Shaping a nanobody against an archaeal XTP/dITP diphosphohydrolase

A proline at the start of a helix marks this site on an archaeal XTP/dITP diphosphohydrolase. With a nearby valine, it offers a small nonpolar patch amid acidic side chains. The binder is a 126-residue nanobody. Every structure and binding effect described here is a computational prediction, not a measurement.

Target sequence: MEVLLITGNPEKVEAAEKAFEKTEINVKQLDDDHPEIQASNSLEVAKNRVKKAIRNHDNPVIREDHSLYLDAIPGFPGPYMSYFDDNLNAEKLVELLEDKKRTGYFEIATVIGFPDGKIKEYESKVPIKISKEVRGQEGNLEKVLMLEKSDKTFAETDSESRIELWNKNFREIAKELSK

Starting nanobody: QVQLVESGGGLVQAGGSLRLSCAASGLTRRIFAFAWFRRAPGKEREFVAAIRRVSTKTYYADSVKGRFTISRDHAKNTVSLQMNSLRPEDTAVYYCAAIRLYYGNAYDNPEAYDYWGQGTRVTVSA

A model of the two together, with the target as the first chain:
Amino acid sequence: MEVLLITGNPEKVEAAEKAFEKTEINVKQLDDDHPEIQASNSLEVAKNRVKKAIRNHDNPVIREDHSLYLDAIPGFPGPYMSYFDDNLNAEKLVELLEDKKRTGYFEIATVIGFPDGKIKEYESKVPIKISKEVRGQEGNLEKVLMLEKSDKTFAETDSESRIELWNKNFREIAKELSK
Amino acid sequence: QVQLVESGGGLVQAGGSLRLSCAASGLTRRIFAFAWFRRAPGKEREFVAAIRRVSTKTYYADSVKGRFTISRDHAKNTVSLQMNSLRPEDTAVYYCAAIRLYYGNAYDNPEAYDYWGQGTRVTVSA
């Protein structure tokens, strides 16, 4: 079975591939080249994109969206994570959170759509905190994002070490497709 | 808007070693994999090695397995090719390349690559 994953992010491709490695499911990347809707949460964004994509494909289509929620700024940045990452440098975020809560979480919203129009939705959360210092070499927010129980930023670590925390929804999809 | 710049080419005697480096800049977080290709005088471009950006899984042409090692330095955003036990037939211009989208294991197909460096010349004397 072949499934299409709508993403421009190689980490999501690797996460799905890992979750499907002991199955007959092969993932292929479908480019993320359409404008996104404005929505209050990642689930609605993912659902909208999948509904549009299944009209043009004979394979199941998967989209996963990440939202970041900072406890010091309730509801923000939410599903606009990519825009936030592109437009606010990590050092400014550290300044904004000075003497405030640095905790938060990622909401991971994954949607699979089938050629028959059926849609299934999956959600999970990854607790995080914002470091007091910008550390690491690559990315922007990756230099200040830390797992809640870690003292290292994402930029200071190999993303492979975090894959089981990020691919829970893909593992649930693998179970569903294997029934 | 990815730029790739190779360095480390030069002249070396057979049996010797060289290390090539490819510095990547721009929107590199969207890159799925990096590769080295080479072109010998009068020949077609030939796949040498590839490495996935995230998982760091590696792939090699049969002609270089056991002699060449591809690696990635995440901190410096560079891809390296360690070339050992060099032979005169390894003489070529070496190119760094990158794939943006995953289409399965088509690492040896130059048409799959979206970005290319300018190349660095390696000469292996007898």

Numbering runs sequentially along each chain, not by an antibody scheme. Residues belong to the nanobody unless identified as the target's.

Is there any binding penalty from R30L+R52Y+S55R+L101H? In CDR2, Arg52 forms salt bridges with target Glu14 and Glu17, and Ser55 hydrogen-bonds to that same Glu14. CDR3's Leu101 rests against target Gln29 and Asp31, while CDR1's Arg30 only grazes the surface.

Result: Yes, a large predicted penalty. The candidate cannot be placed reliably, so its contacts are unknown. Losing Arg52's charge pairing may contribute.

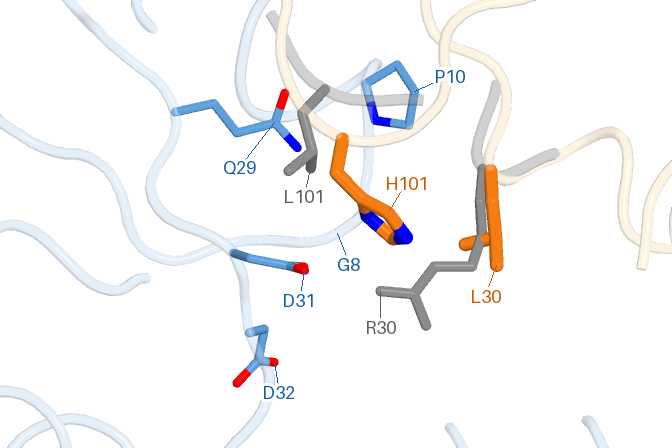
L101H and R30L overlaid on the earlier pose near target Pro10, Gln29 and Asp31, with old side chains gray, new ones orange and target residues blue. The close-ups each come from a single predicted structure, whose polar contacts are dashed; only those that persist from model to model count as bonds in the text.

Is V54T+S55H expected to be a stronger or weaker binder than the working design, still the starting sequence? Val54 in CDR2 lies against target Pro10, Glu11 and Glu14, beside Ser55's hydrogen bond.

Result: Much weaker in the prediction, with no dependable bound arrangement. Threonine's hydroxyl may suit the target proline less well than valine's methyl.

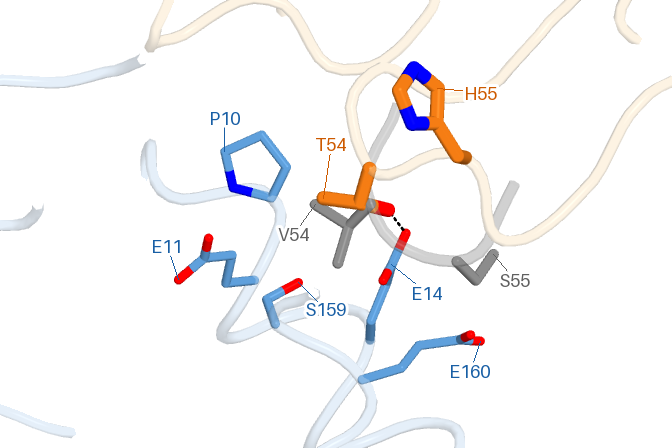
V54T and S55H beside target Pro10, Glu11 and Glu14.

Imagine the working design with only R53A+E111S added. How would its affinity compare? CDR2's Arg53 forms a salt bridge with target Glu138; CDR3's Glu111 makes no lasting contact.

Result: Higher predicted affinity, and this becomes the working design. Neither new residue holds the target, and Val54 loses contact with target Glu14. The salt bridge seems dispensable, but the contacts do not explain the gain.

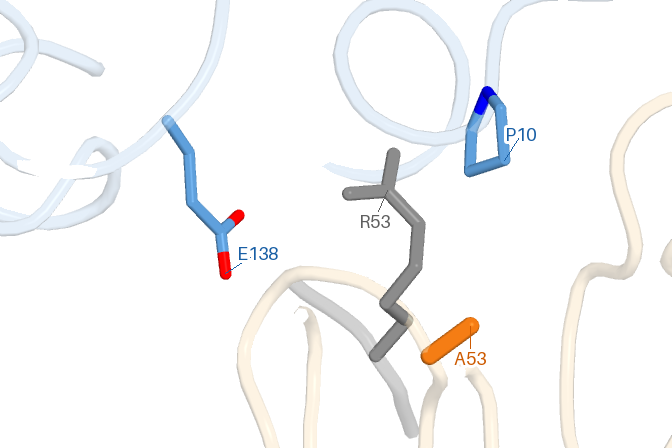
R53A near target Pro10 and Glu138.

Should I worry that R30S might wreck binding? Arg30 now hydrogen-bonds to target Asn9 and leans on both it and target Pro10.

Result: Yes, binding is predicted to worsen. Serine only brushes target Gly8 and Pro10, probably lacking the reach to replace arginine.

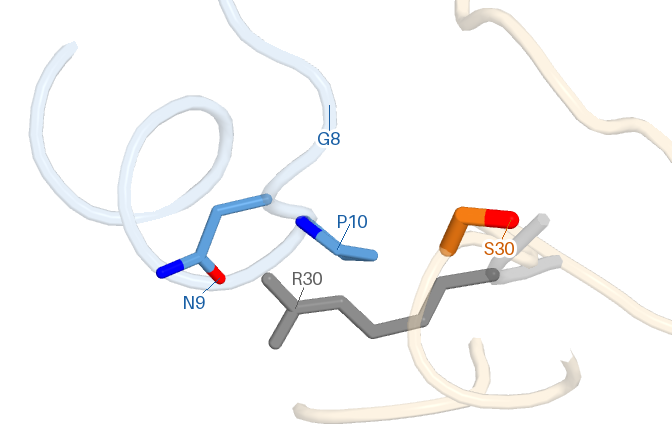
R30S beside target Gly8, Asn9 and Pro10.

Does I99L carry a binding penalty? Ile99 sits in CDR3 without consistently touching the target.

Result: None; it is a predicted bonus, and the mutation is kept. Leucine also stays off the target, but Arg52 now nestles against target Glu14. The different branching may subtly reposition the loops.

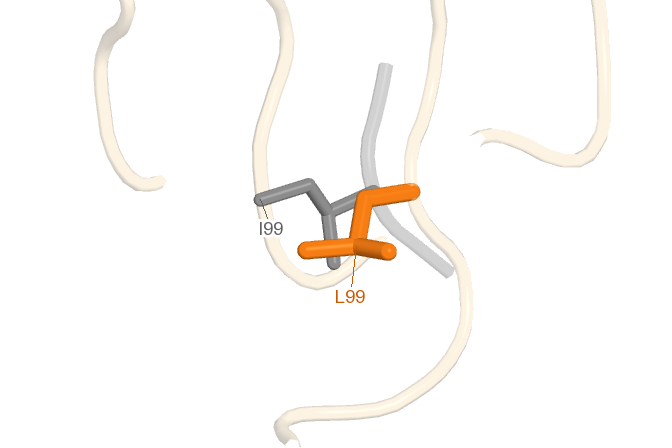
I99L, with no target residue near enough to show.

Is F34Y+Y103N+Y107F+A112D predicted to be a stronger or weaker binder than the working design? CDR3's Tyr103 skims target Lys28; Phe34 in CDR1 and Tyr107 and Ala112 in CDR3 have no regular target partner.

Result: Stronger, as modelled, and all four are carried forward. The contacts are essentially unchanged, leaving the gain unexplained and no single mutation to credit.

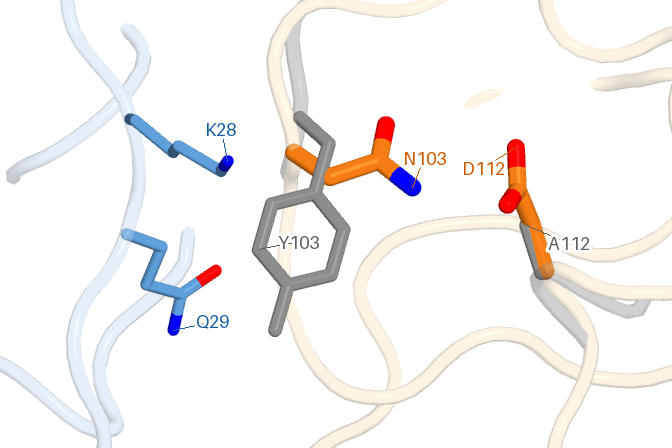
Y103N and A112D with target Lys28 and Gln29.

Suppose a candidate differs only by F32W+R52N+S55E+R100Y. What happens to affinity? CDR1's Phe32 covers target Pro10 and Val13, Arg52 and Ser55 engage the target helix's glutamates, and CDR3's Arg100 pairs with target Asp31.

Result: Predicted affinity falls sharply, and no convincing complex emerges. Removing two positive charges and adding a negative one probably suits this acidic surface poorly.

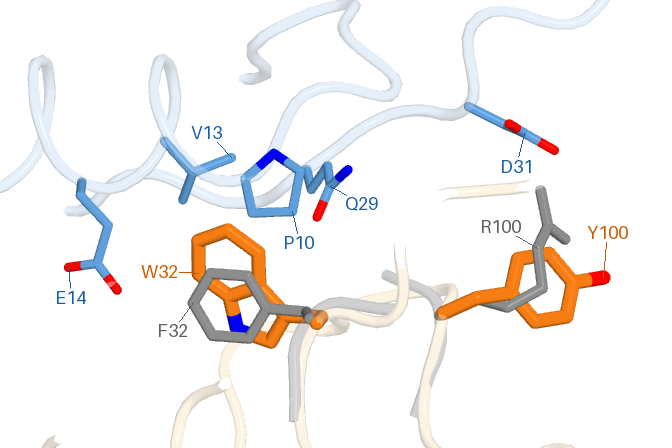
F32W and R100Y overlaid on the earlier pose near target Pro10, Val13 and Asp31.

Is S55H alone cause for concern? It replaces the serine that hydrogen-bonds to target Glu14.

Result: No, predicted binding is about the same, and Ser55 stays. Histidine keeps that bond and adds others to target Ser159 and the backbone of target Glu160, without evident benefit. This suggests that the earlier V54T+S55H loss involves V54T, although the background differs.

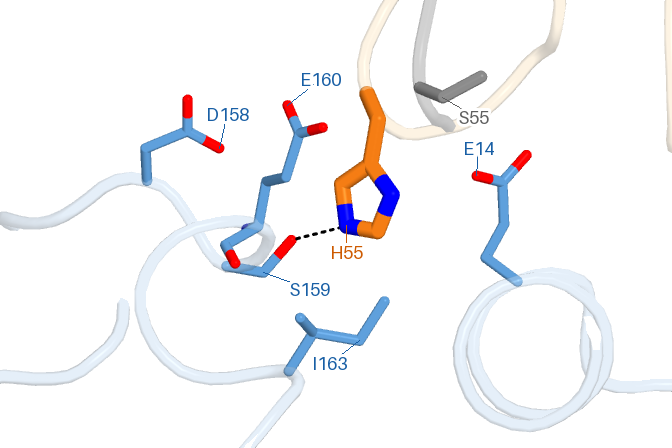
S55H among target Glu14, Ser159 and Glu160.

Any cost to binding from V54H? Val54 currently sits against target Pro10 and Glu11.

Result: Yes, a predicted penalty. Histidine retains target Pro10 but loses target Glu11, suggesting that a compact nonpolar side chain fits better.

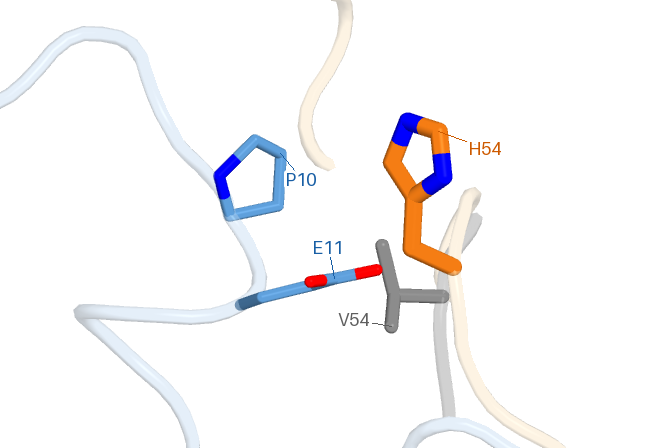
V54H beside target Pro10 and Glu11.

Is I31V+V54L+S55Y+L101Y modelled as stronger or weaker than the working design? CDR1's Ile31 grazes target Pro10, Val54 and Ser55 meet the target helix, and Leu101 contacts target Gln29 and Asp31.

Result: Far weaker, by prediction. Val31 and Leu54 keep their predecessors' contacts, Tyr55 trades its hydrogen bond for packing, and Tyr101 adds a hydrogen bond to target Asp31. However, CDR1's Arg29 loses its salt bridge to that aspartate, and Arg30 releases target Asn9 and Pro10. Disturbing CDR1 may outweigh the additions.

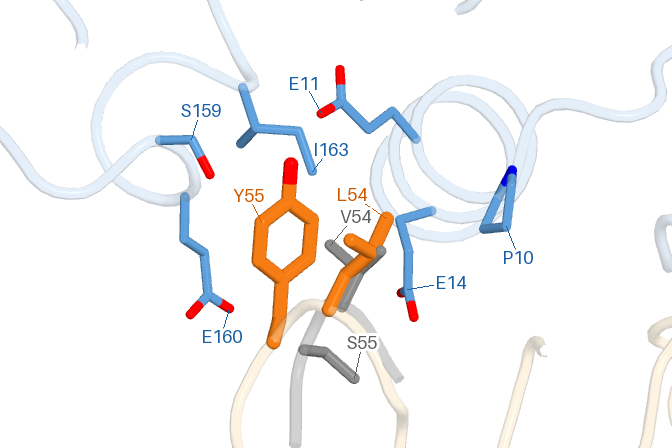
S55Y and V54L near target Pro10, Glu14 and Glu160.

Picture a version with R52W+S55Y+R100A+L101F. How would its affinity compare? Arg52 and Ser55 bond to the target helix's glutamates, while Arg100 and Leu101 both meet target Asp31.

Result: Lower computed affinity. Trp52 and Tyr55 spread over the helix, the tyrosine hydrogen-bonding to target Glu11, and Phe101 keeps leucine's partners. Ala100 loses touch, and the salt bridges from positions 29, 52 and 100 disappear. Aromatic packing apparently does not compensate.

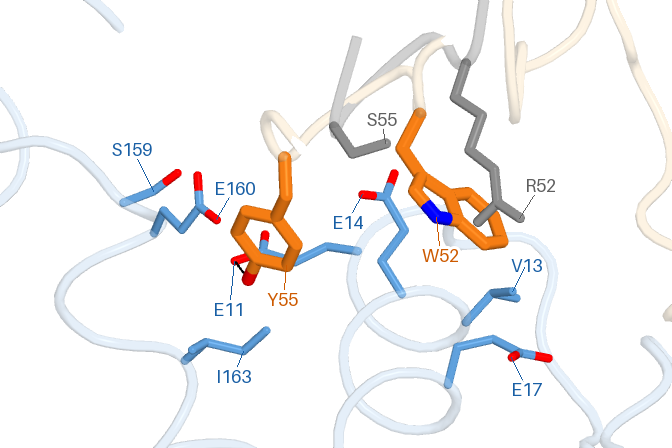
S55Y and R52W beside target Glu11, Glu14 and Glu17.

Should I be nervous about T56S+L101Y+N103Y+A106R? Leu101 lies on target Gln29 and Asp31, and Asn103 brushes target Lys28. Neither CDR2's Thr56 nor CDR3's Ala106 maintains a contact.

Result: Yes, binding is predicted to worsen greatly. Tyr101 again hydrogen-bonds to target Asp31 while the same Arg29 and Arg30 contacts vanish. The other new residues gain no contacts, so suspicion falls on L101Y.

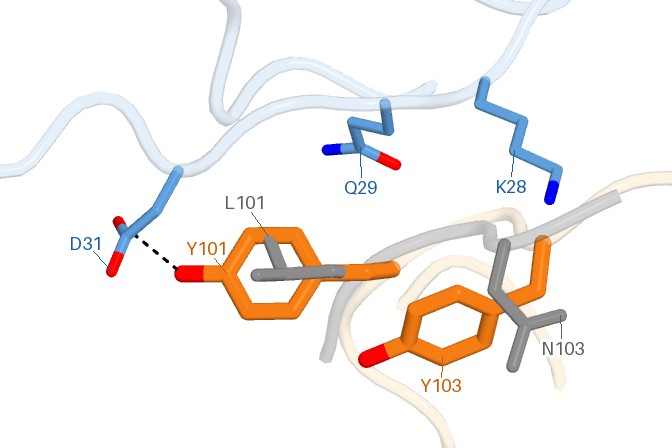
L101Y and N103Y near target Lys28, Gln29 and Asp31.

Is there a penalty for Y102G+N103Y? CDR3's Tyr102 touches target Val13, Glu17 and Val27, hydrogen-bonds to that glutamate, and bonds through its backbone to target Gln29. Asn103 skims target Lys28.

Result: None predicted, and no bonus either, so the working design stands. Gly102 preserves the backbone bonds, while Tyr103 hydrogen-bonds to target Glu2 and settles against target Lys28. One ring's gains may offset the other's loss.

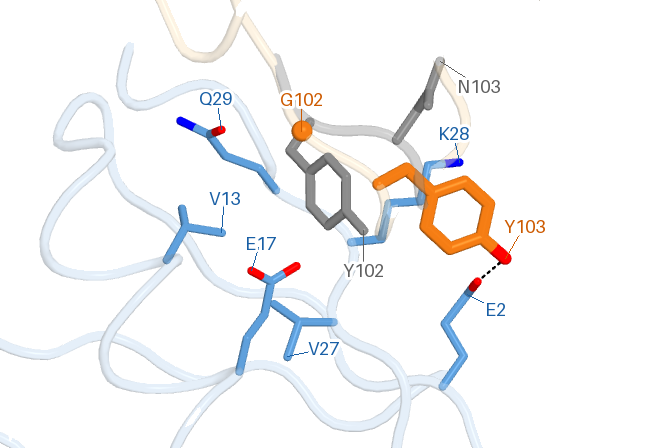
Y102G and N103Y with target Glu2, Glu17, Lys28 and Gln29.

Would R29S+I31L+Y102L+G104N strengthen or weaken predicted binding? Arg29 pairs with target Asp31, Tyr102 spans the target's helix and strand, and Ile31 and CDR3's Gly104 lightly touch target Pro10 and Val27, respectively.

Result: Weaken it, according to the prediction. Ser29 forms no salt bridge, and Leu102 keeps the backbone bonds and target Val13 but loses target Glu17 and Val27. Leu31 changes little, Asn104 finds no partner, and Arg30 loses its hydrogen bond. Several losses could share the blame.

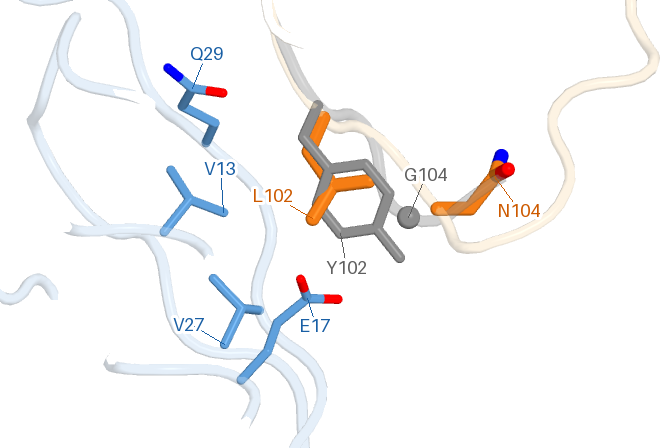
Y102L and G104N near target Val13, Glu17 and Val27.

Imagine adding only L99T+L101Y+N103Y+N109A. Where would affinity stand? Among these CDR3 residues, Leu101 contacts target Gln29 and Asp31, Asn103 grazes target Lys28, and the others have no steady partner.

Result: Predicted affinity is far lower. Of the new residues, only Tyr101 engages the target, again bonding to its Asp31 as Arg29 and Arg30 lose their grip. Tyrosine may displace CDR1, though L101Y is never tested alone.

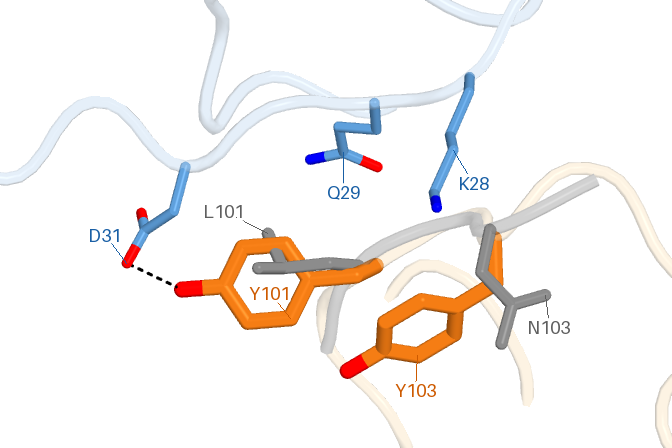
L101Y and N103Y beside target Lys28, Gln29 and Asp31.

Need I worry about L101V? It shortens the leucine resting on target Gln29 and Asp31.

Result: Yes, weaker binding is expected. Valine touches the same residues, so the contacts give no clear explanation; leucine may simply fill the space better.

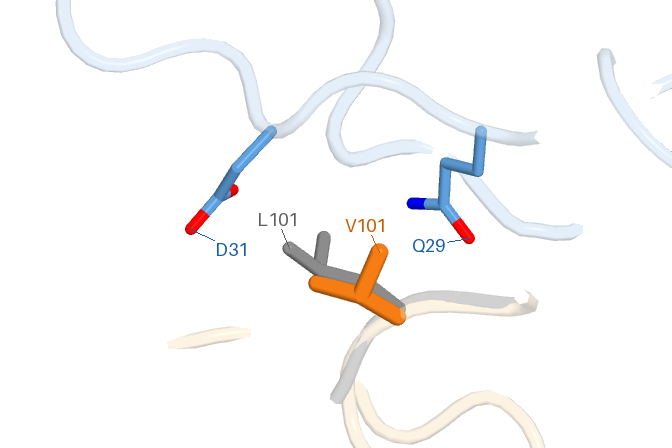
L101V against target Gln29 and Asp31.

The best design overall carries F34Y+R53A+I99L+Y103N+Y107F+E111S+A112D. It is predicted to bind far better than the starting nanobody, with moderate confidence in the modelled interface.

Final nanobody: QVQLVESGGGLVQAGGSLRLSCAASGLTRRIFAYAWFRRAPGKEREFVAAIRAVSTKTYYADSVKGRFTISRDHAKNTVSLQMNSLRPEDTAVYYCAALRLYNGNAFDNPSDYDYWGQGTRVTVSA

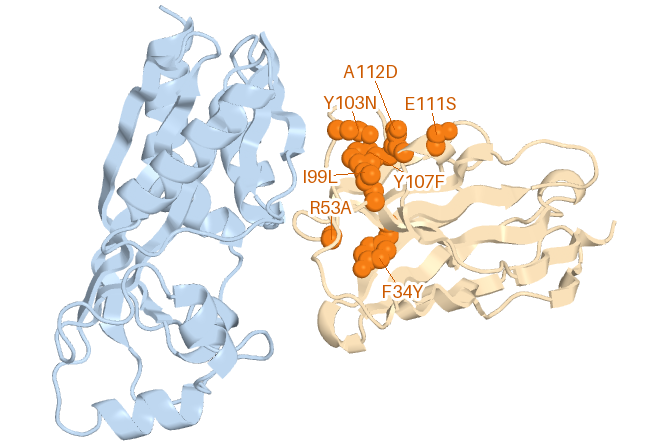
The final complex, with the target pale blue, the nanobody pale orange and mutated side chains as orange spheres.

What does this target want from a binder? The predictions favor arginines facing its acids: Arg52 at target Glu14 and Glu17, and Arg29 and Arg100 at target Asp31, with Arg30 reaching target Asn9. They favor nonpolar Phe32 and compact Val54 around target Pro10, and leucine at 101. Position 55 accepts serine or histidine as a hydrogen-bond partner for target Glu14. Position 102 bonds through its backbone to target Gln29, and its tyrosine can give way to glycine when Tyr103 accompanies the change.

The predicted gains come from mutations whose new side chains make little or no target contact. The predictions therefore favor keeping the central contacts while avoiding serine at 30, histidine at 54, valine or probably tyrosine at 101, and combinations that remove the arginines at 29, 52 or 100.